Mutating a nanobody against NusB

The target is the transcription antitermination factor NusB from Alphaproteobacteria.

Target sequence: MRSAARLYAVQALFQMEAAGVTVTRVTREFEDFRFGASIDGEELVEGDVTLFRTLMQDAVNNQAQIDQMTDRALVSKWPIARIDPTLRALFRAAGAEFMLKETPAKVVIVEFMDIASAFSADPKEPKFVNAVLDHMAREANPADFAE

Starting nanobody, numbered sequentially along the chain rather than by an antibody scheme: QVQLQESGGGLVQAGGSLRLSCAASGGTSRIKAMAWFRQAPGKAREFAAGILIRLGITDYEDSVKGRFTISRDNAKNTMYLQMNSLKPEDTAVYYCAAVDKPPINLSSSASGWKYWGKGTQVTVSS

Every structure and every change in binding described here is a computed prediction, not a measurement.

Mutant 1. If we make Leu52→Glu in the binder's CDR2, do we lose affinity? Prediction: Yes, affinity falls sharply. Leu52 rests against the target's Phe119, whereas the mutant cannot be placed on the target reliably. A likely reason is that a carboxylate beside a phenyl ring gives up water without gaining a charged partner. The starting design remains the running best.

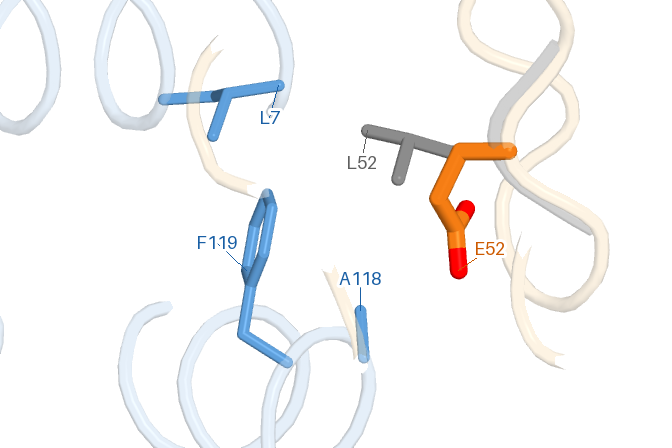
Leu52→Glu laid onto the earlier design's pose, with the old side chain gray, the new one orange and target residues Leu7, Ala118 and Phe119 blue. Dashes in these pictures mark polar contacts in a single prediction; the discussion ignores those that don't recur across predictions.

Mutant 2. Is it true, as a colleague thinks, that the CDR3 mutant Lys101→Tyr binds more poorly than the running best? Prediction: Yes, far more poorly. Lys101 only grazes the target's Phe119, Ala121 and Glu125, yet with tyrosine no convincing complex emerges. Such light contacts explain little, although a flexible, positive side chain may suit the neighbourhood of Glu125 better than a bulky, neutral ring.

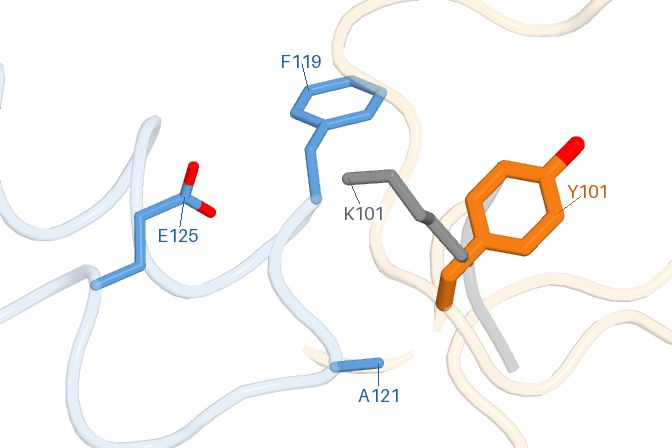
Lys101→Tyr laid onto the earlier design's pose, with target residues Phe119, Ala121 and Glu125.

Mutant 3. How does Gly56→Arg in CDR2 change affinity for the target? Prediction: It probably raises it. Neither the glycine nor the arginine keeps a lasting contact with the target, so the contacts do not explain the gain. Replacing glycine generally restricts a loop's backbone, and arginine adds positive charge, but a role for either effect is conjecture. Arg56 is carried forward in the new running best.

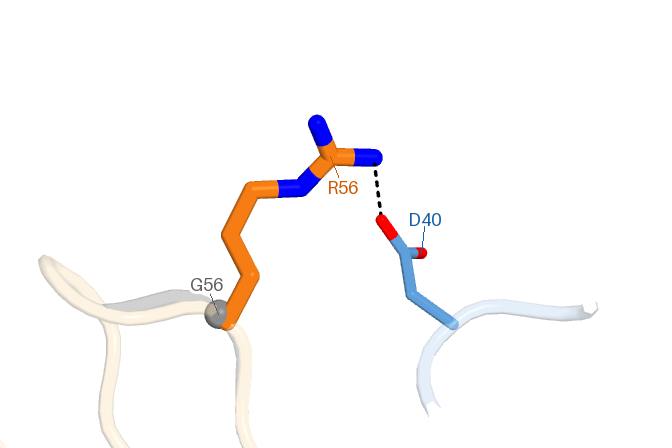
Gly56→Arg, with target residue Asp40.

Mutant 4. Does Pro102→Lys in CDR3 leave the nanobody binding better or worse than the running best? Prediction: Much worse. Pro102 lies against the target's Phe119, and the lysine mutant finds no dependable binding position. Proline offers a compact nonpolar ring to the aromatic side chain and also stiffens the loop. A long, charged lysine plausibly does neither job.

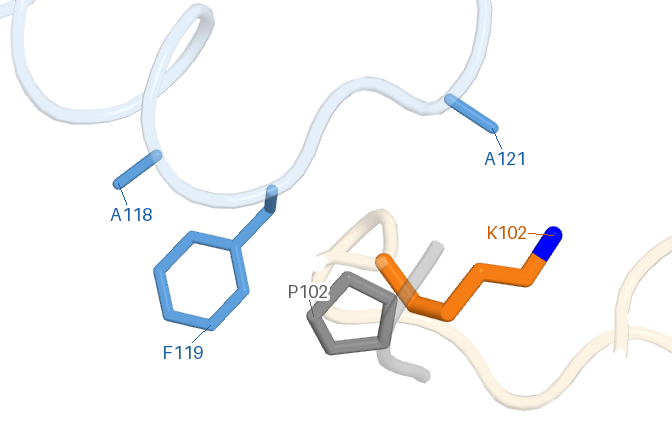
Pro102→Lys, with target residues Ala118, Phe119 and Ala121.

Mutant 5. If we make Ile104→Val in CDR3, do we lose affinity? Prediction: Yes, affinity falls. Ile104 nestles among the target's Val10, Gln11, Phe14, Thr86 and Phe119, and its backbone forms a hydrogen bond with Gln11. Valine keeps these interactions except the one with Val10, while the binder's Leu52 gains contact with the target's Leu7. Being one carbon smaller, valine seems to underfill this pocket between helices.

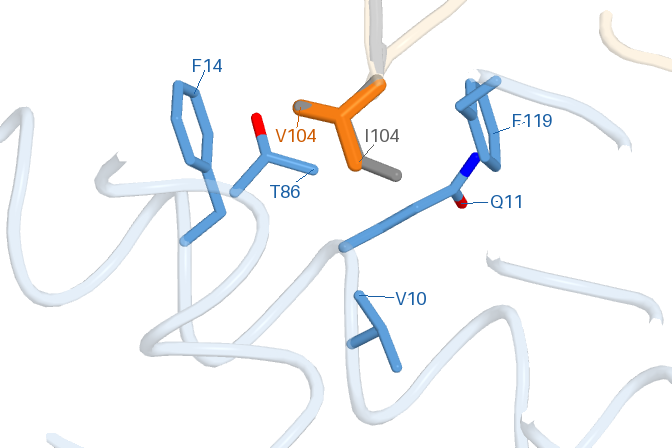
Ile104→Val, with target residues Val10, Gln11, Phe14, Thr86 and Phe119.

Mutant 6. Is it true that the Ile104→Thr mutant binds more weakly than the running best? Prediction: Yes, by a wide margin. Isoleucine reaches the target's Val10, Phe14 and Phe119, but with threonine the nanobody's placement becomes uncertain. Threonine is close to valine in shape, so its larger penalty suggests that a hydroxyl is unwelcome in this mostly nonpolar pocket.

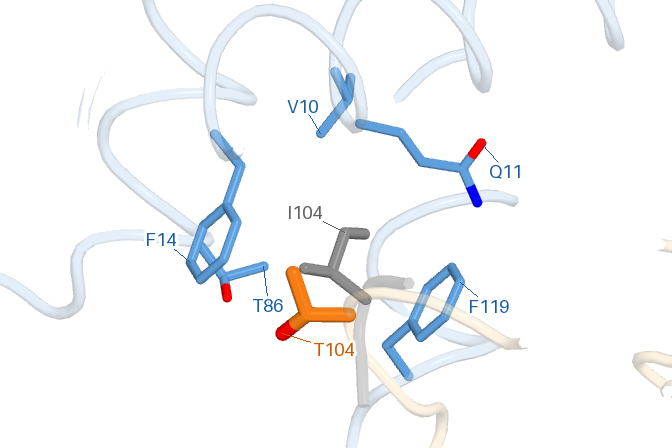
Ile104→Thr laid onto the earlier design's pose, with target residues Val10, Gln11, Phe14, Thr86 and Phe119.

Mutant 7. How does Asp100→Tyr in CDR3 change affinity? Prediction: It probably raises it. Asp100 just brushes the target's Ala121, and tyrosine makes similarly faint contact with Ser120 and Ala121. Meanwhile, the binder's Lys32 loses a hydrogen bond to the backbone of the target's Ser117. These changes do not account for the gain, which might come from removing a negative charge or altering the loop's shape. Tyr100 joins Arg56 in the running best.

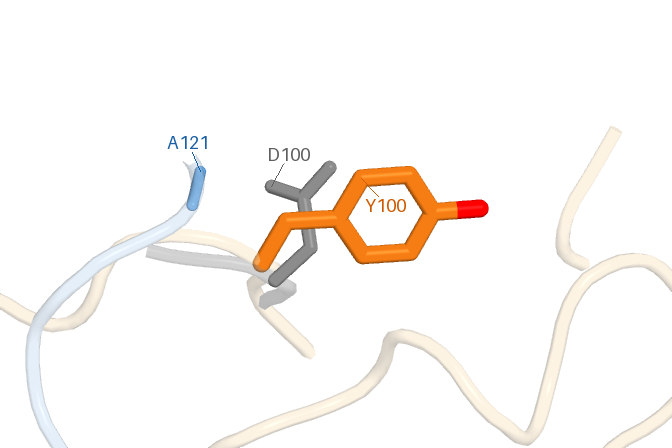
Asp100→Tyr, with target residue Ala121.

Mutant 8. Does Asn105→Arg in CDR3 leave the nanobody binding the target better or worse than the running best? Prediction: Worse. Asn105 sits against the target's Gln11. Arginine keeps that contact, reaches the target's Phe30 and forms a hydrogen bond with its Gln15, but also brings positive charge close to its Arg34. The binder's Ile104 loses touch with the target's Val10 as well. Repulsion and a less well seated Ile104 may outweigh the added contacts.

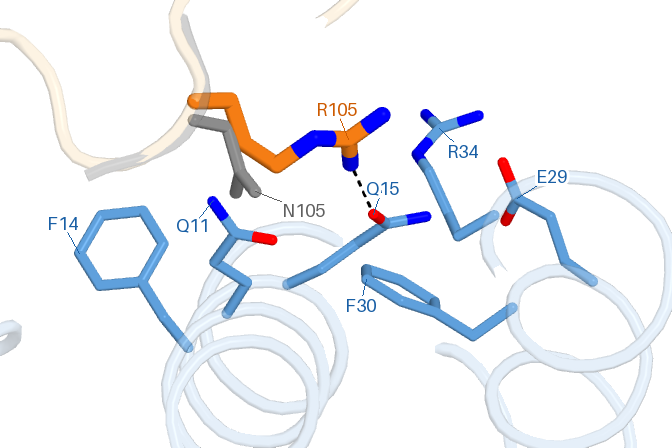
Asn105→Arg, with target residues including Gln11, Gln15, Phe30 and Arg34.

Mutant 9. If we make Ile104→Thr now that the binder carries Tyr100, do we lose affinity? Prediction: Yes, affinity drops steeply. Isoleucine still occupies the pocket lined by the target's Val10, Phe14 and Phe119, and the threonine mutant again yields no trustworthy complex. Tyr100 apparently does not relieve the need for a nonpolar side chain here.

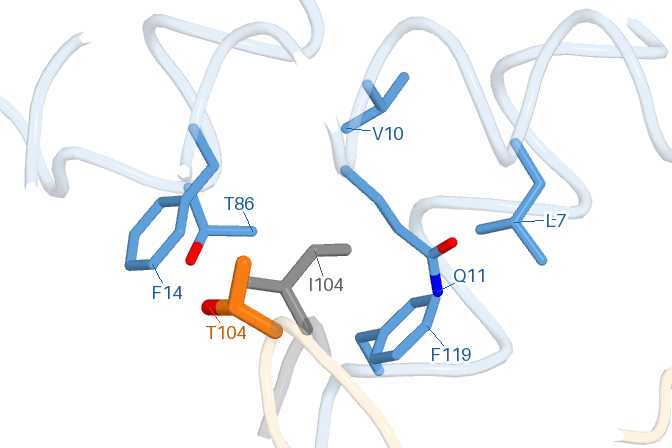
Ile104→Thr laid onto the earlier design's pose, with target residues Leu7, Val10, Gln11, Phe14, Thr86 and Phe119.

Mutant 10. Is it true that the CDR2 mutant Leu55→Ala binds more poorly than the running best? Prediction: Yes, much more poorly. Leu55 spans the target's Leu7, Asp114, Ile115 and Ala118, all in helices. With alanine, no well-defined binding arrangement appears. A lone methyl group presumably cannot cover the largely nonpolar surface that leucine buries.

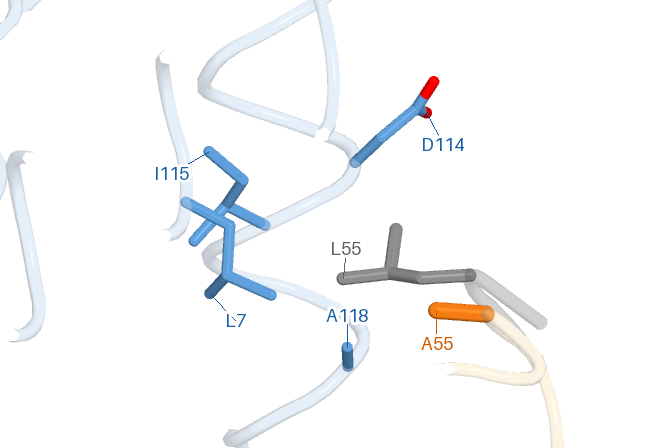
Leu55→Ala, with target residues Leu7, Asp114, Ile115 and Ala118.

Mutant 11. What does Asp59→Asn in CDR2 do to affinity? Prediction: It probably lowers it. Asp59 lies against the target's Arg34 and forms a salt bridge with it, whereas asparagine holds no persistent target contact. Elsewhere, the binder's Lys32 gains contacts with the target's Ser117 backbone and Ala118, and the binder's Arg54 settles against the target's Asp114. Since asparagine is nearly the same size as aspartate, the missing charge is the likeliest cause of the net loss.

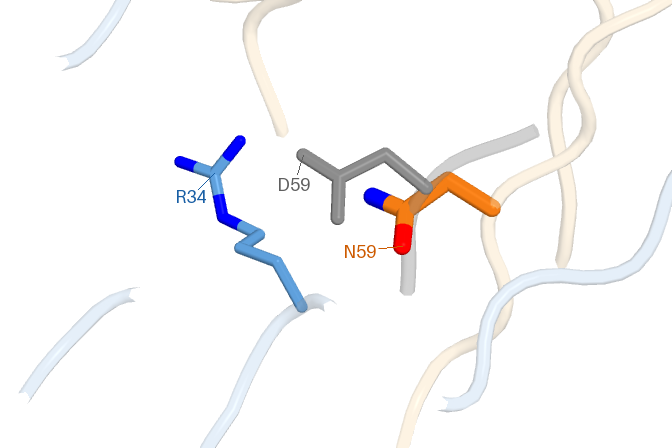
Asp59→Asn, with target residue Arg34.

Mutant 12. With Arg56 and Tyr100 in place, does Lys101→Tyr leave the nanobody binding the target better or worse than the running best? Prediction: Far worse. In this running best, Lys101 forms a hydrogen bond with the backbone of the target's Phe119 and a salt bridge with its Glu125. Tyrosine trades both for contact with the target's Ser120 and Ala121. The binder's Arg54 also slips off the target's Ser117 and Ala118, and the binder's Ile104 off the target's Val10. New contacts from the binder's Lys32 and Thr58 seem unable to make up for these losses.

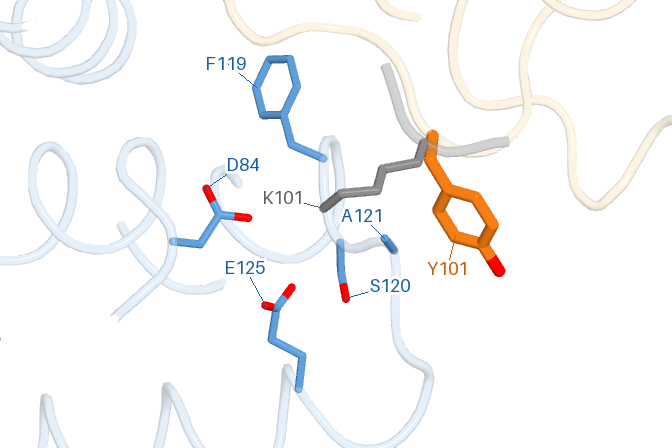
Lys101→Tyr, with target residues Asp84, Phe119, Ser120, Ala121 and Glu125.

Mutant 13. If we make Pro102→Lys in the binder that carries Tyr100, do we lose affinity? Prediction: Yes, a great deal. Proline still leans on the target's Phe119, and the lysine mutant once more has no reliable placement. The same result in both backgrounds supports the idea that this spot needs proline's compact surface, its rigidity, or both.

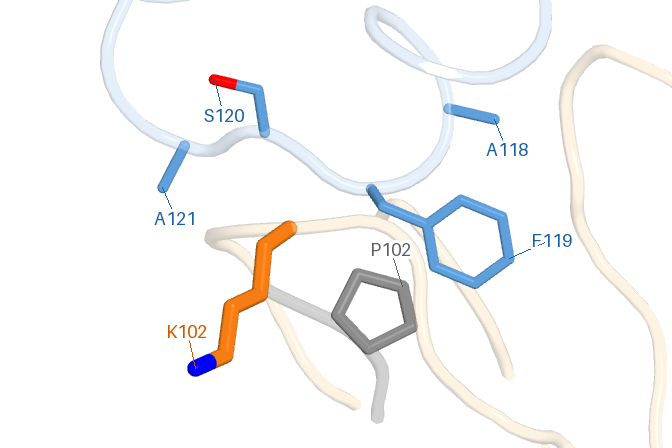
Pro102→Lys laid onto the earlier design's pose, with target residues Ala118, Phe119, Ser120 and Ala121.

Mutant 14. Does the CDR2 mutant Asp59→Lys bind more poorly than the running best, as a colleague suggests? Prediction: Yes, far more poorly. The salt bridge with the target's Arg34 gives way to two positive charges side by side, and the binder's framework Lys65 loses its hydrogen bond to the backbone of the target's Phe33. The binder's Lys32 and Lys101 gain contact with the target's Ala118 and Ala121, respectively. Reversing the charge costs more than neutralizing it, which points to electrostatics.

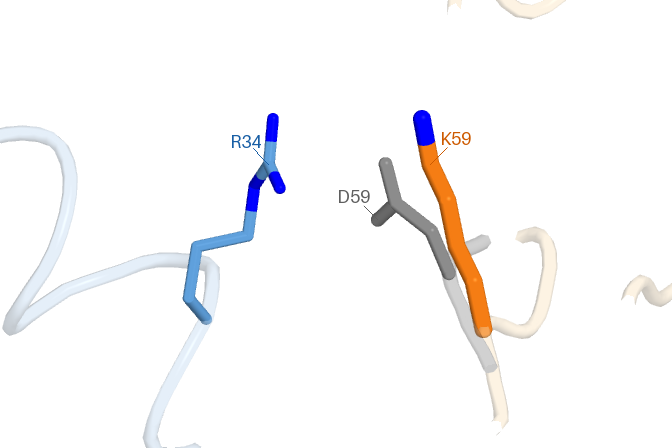
Asp59→Lys, with target residue Arg34.

Mutant 15. How does Leu52→Trp in CDR2 change affinity? Prediction: It probably lowers it. Leucine touches the target's Phe119, and tryptophan extends this to Leu7 and Ala118, while the binder's Lys32 gains a hydrogen bond to the target's Ser117 backbone. However, the binder's Arg54 no longer rests on the target's Ser117 and Ala118, and the binder's Ile104 leaves the target's Val10. The large indole may win its own contacts by displacing its neighbours.

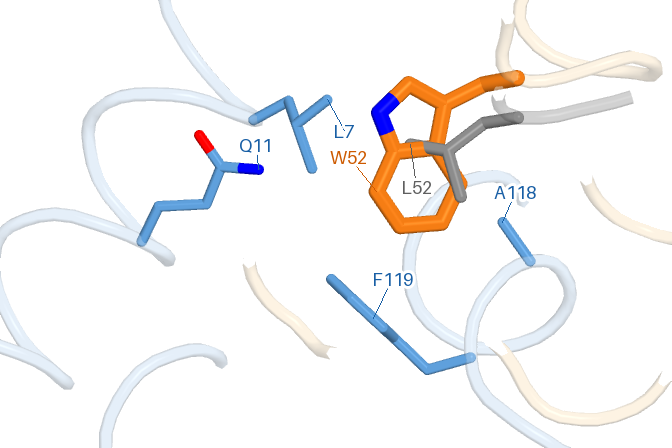
Leu52→Trp, with target residues Leu7, Gln11, Ala118 and Phe119.

Mutant 16. Does Leu52→Ile leave the nanobody binding better or worse than the running best? Prediction: Better. Both side chains lie against the target's Phe119, so the contacts do not distinguish them. Isoleucine has the same size and nonpolar character but branches nearer the backbone, which may improve the fit or steady this part of CDR2. Ile52 is kept.

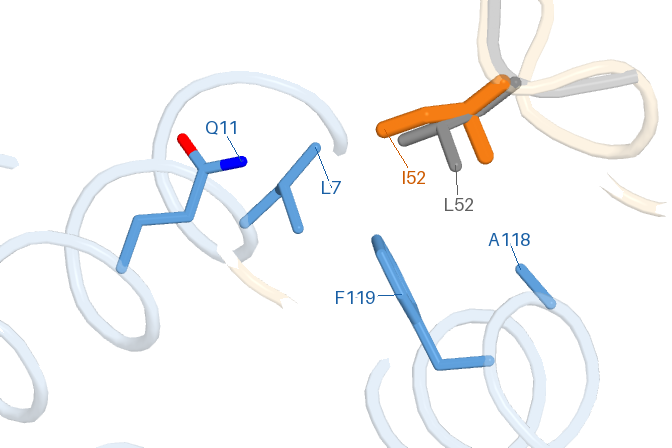
Leu52→Ile, with target residues Leu7, Gln11, Ala118 and Phe119.

The best design overall is Leu52→Ile + Gly56→Arg + Asp100→Tyr. It is predicted to bind far better than the starting nanobody, and its interface is modelled with confidence.

Final sequence: QVQLQESGGGLVQAGGSLRLSCAASGGTSRIKAMAWFRQAPGKAREFAAGIIIRLRITDYEDSVKGRFTISRDNAKNTMYLQMNSLKPEDTAVYYCAAVYKPPINLSSSASGWKYWGKGTQVTVSS

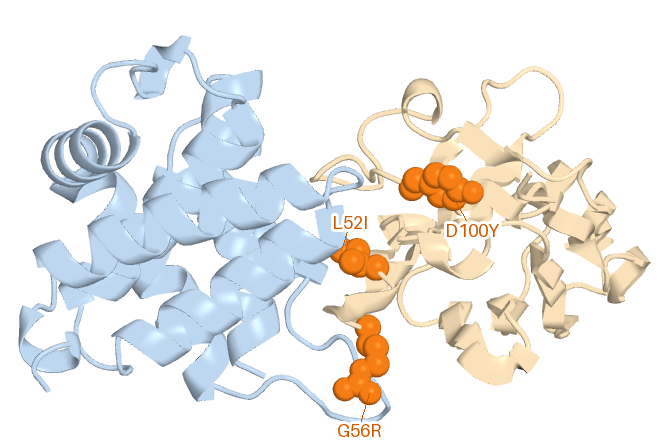
The whole final complex, with the target pale blue, the binder pale orange and the side chains that differ from the start as orange spheres.

Against this target, the predictions favor a nonpolar core of well-fitted side chains. The binder's Ile104 fills the pocket at the target's Val10, Phe14 and Phe119, and the binder's Leu55 covers the target's Leu7, Ile115 and Ala118. The binder's Pro102 and a medium-sized aliphatic residue at position 52, preferably isoleucine, also meet the target's Phe119.

Around that core, the predictions favor complementary charges: the binder's Asp59 for the target's Arg34, and the binder's Lys101 for the target's Glu125. The binder's Arg54 pairs with the target's Asp114, though no mutant tests its importance. Arginine at binder position 56 and tyrosine at 100 are favored too, for reasons their contacts leave open.

In the binder, the predictions argue against shrinking Leu55 or Ile104, putting a polar or charged group at 52, 102 or 104, and placing a bulky aromatic ring at 52 or 101. They also disfavor neutralizing Asp59 or bringing positive charge near the target's Arg34 from binder position 59 or 105. Extra contacts are not expected to help when they come at the expense of the core's fit or the charge pairs.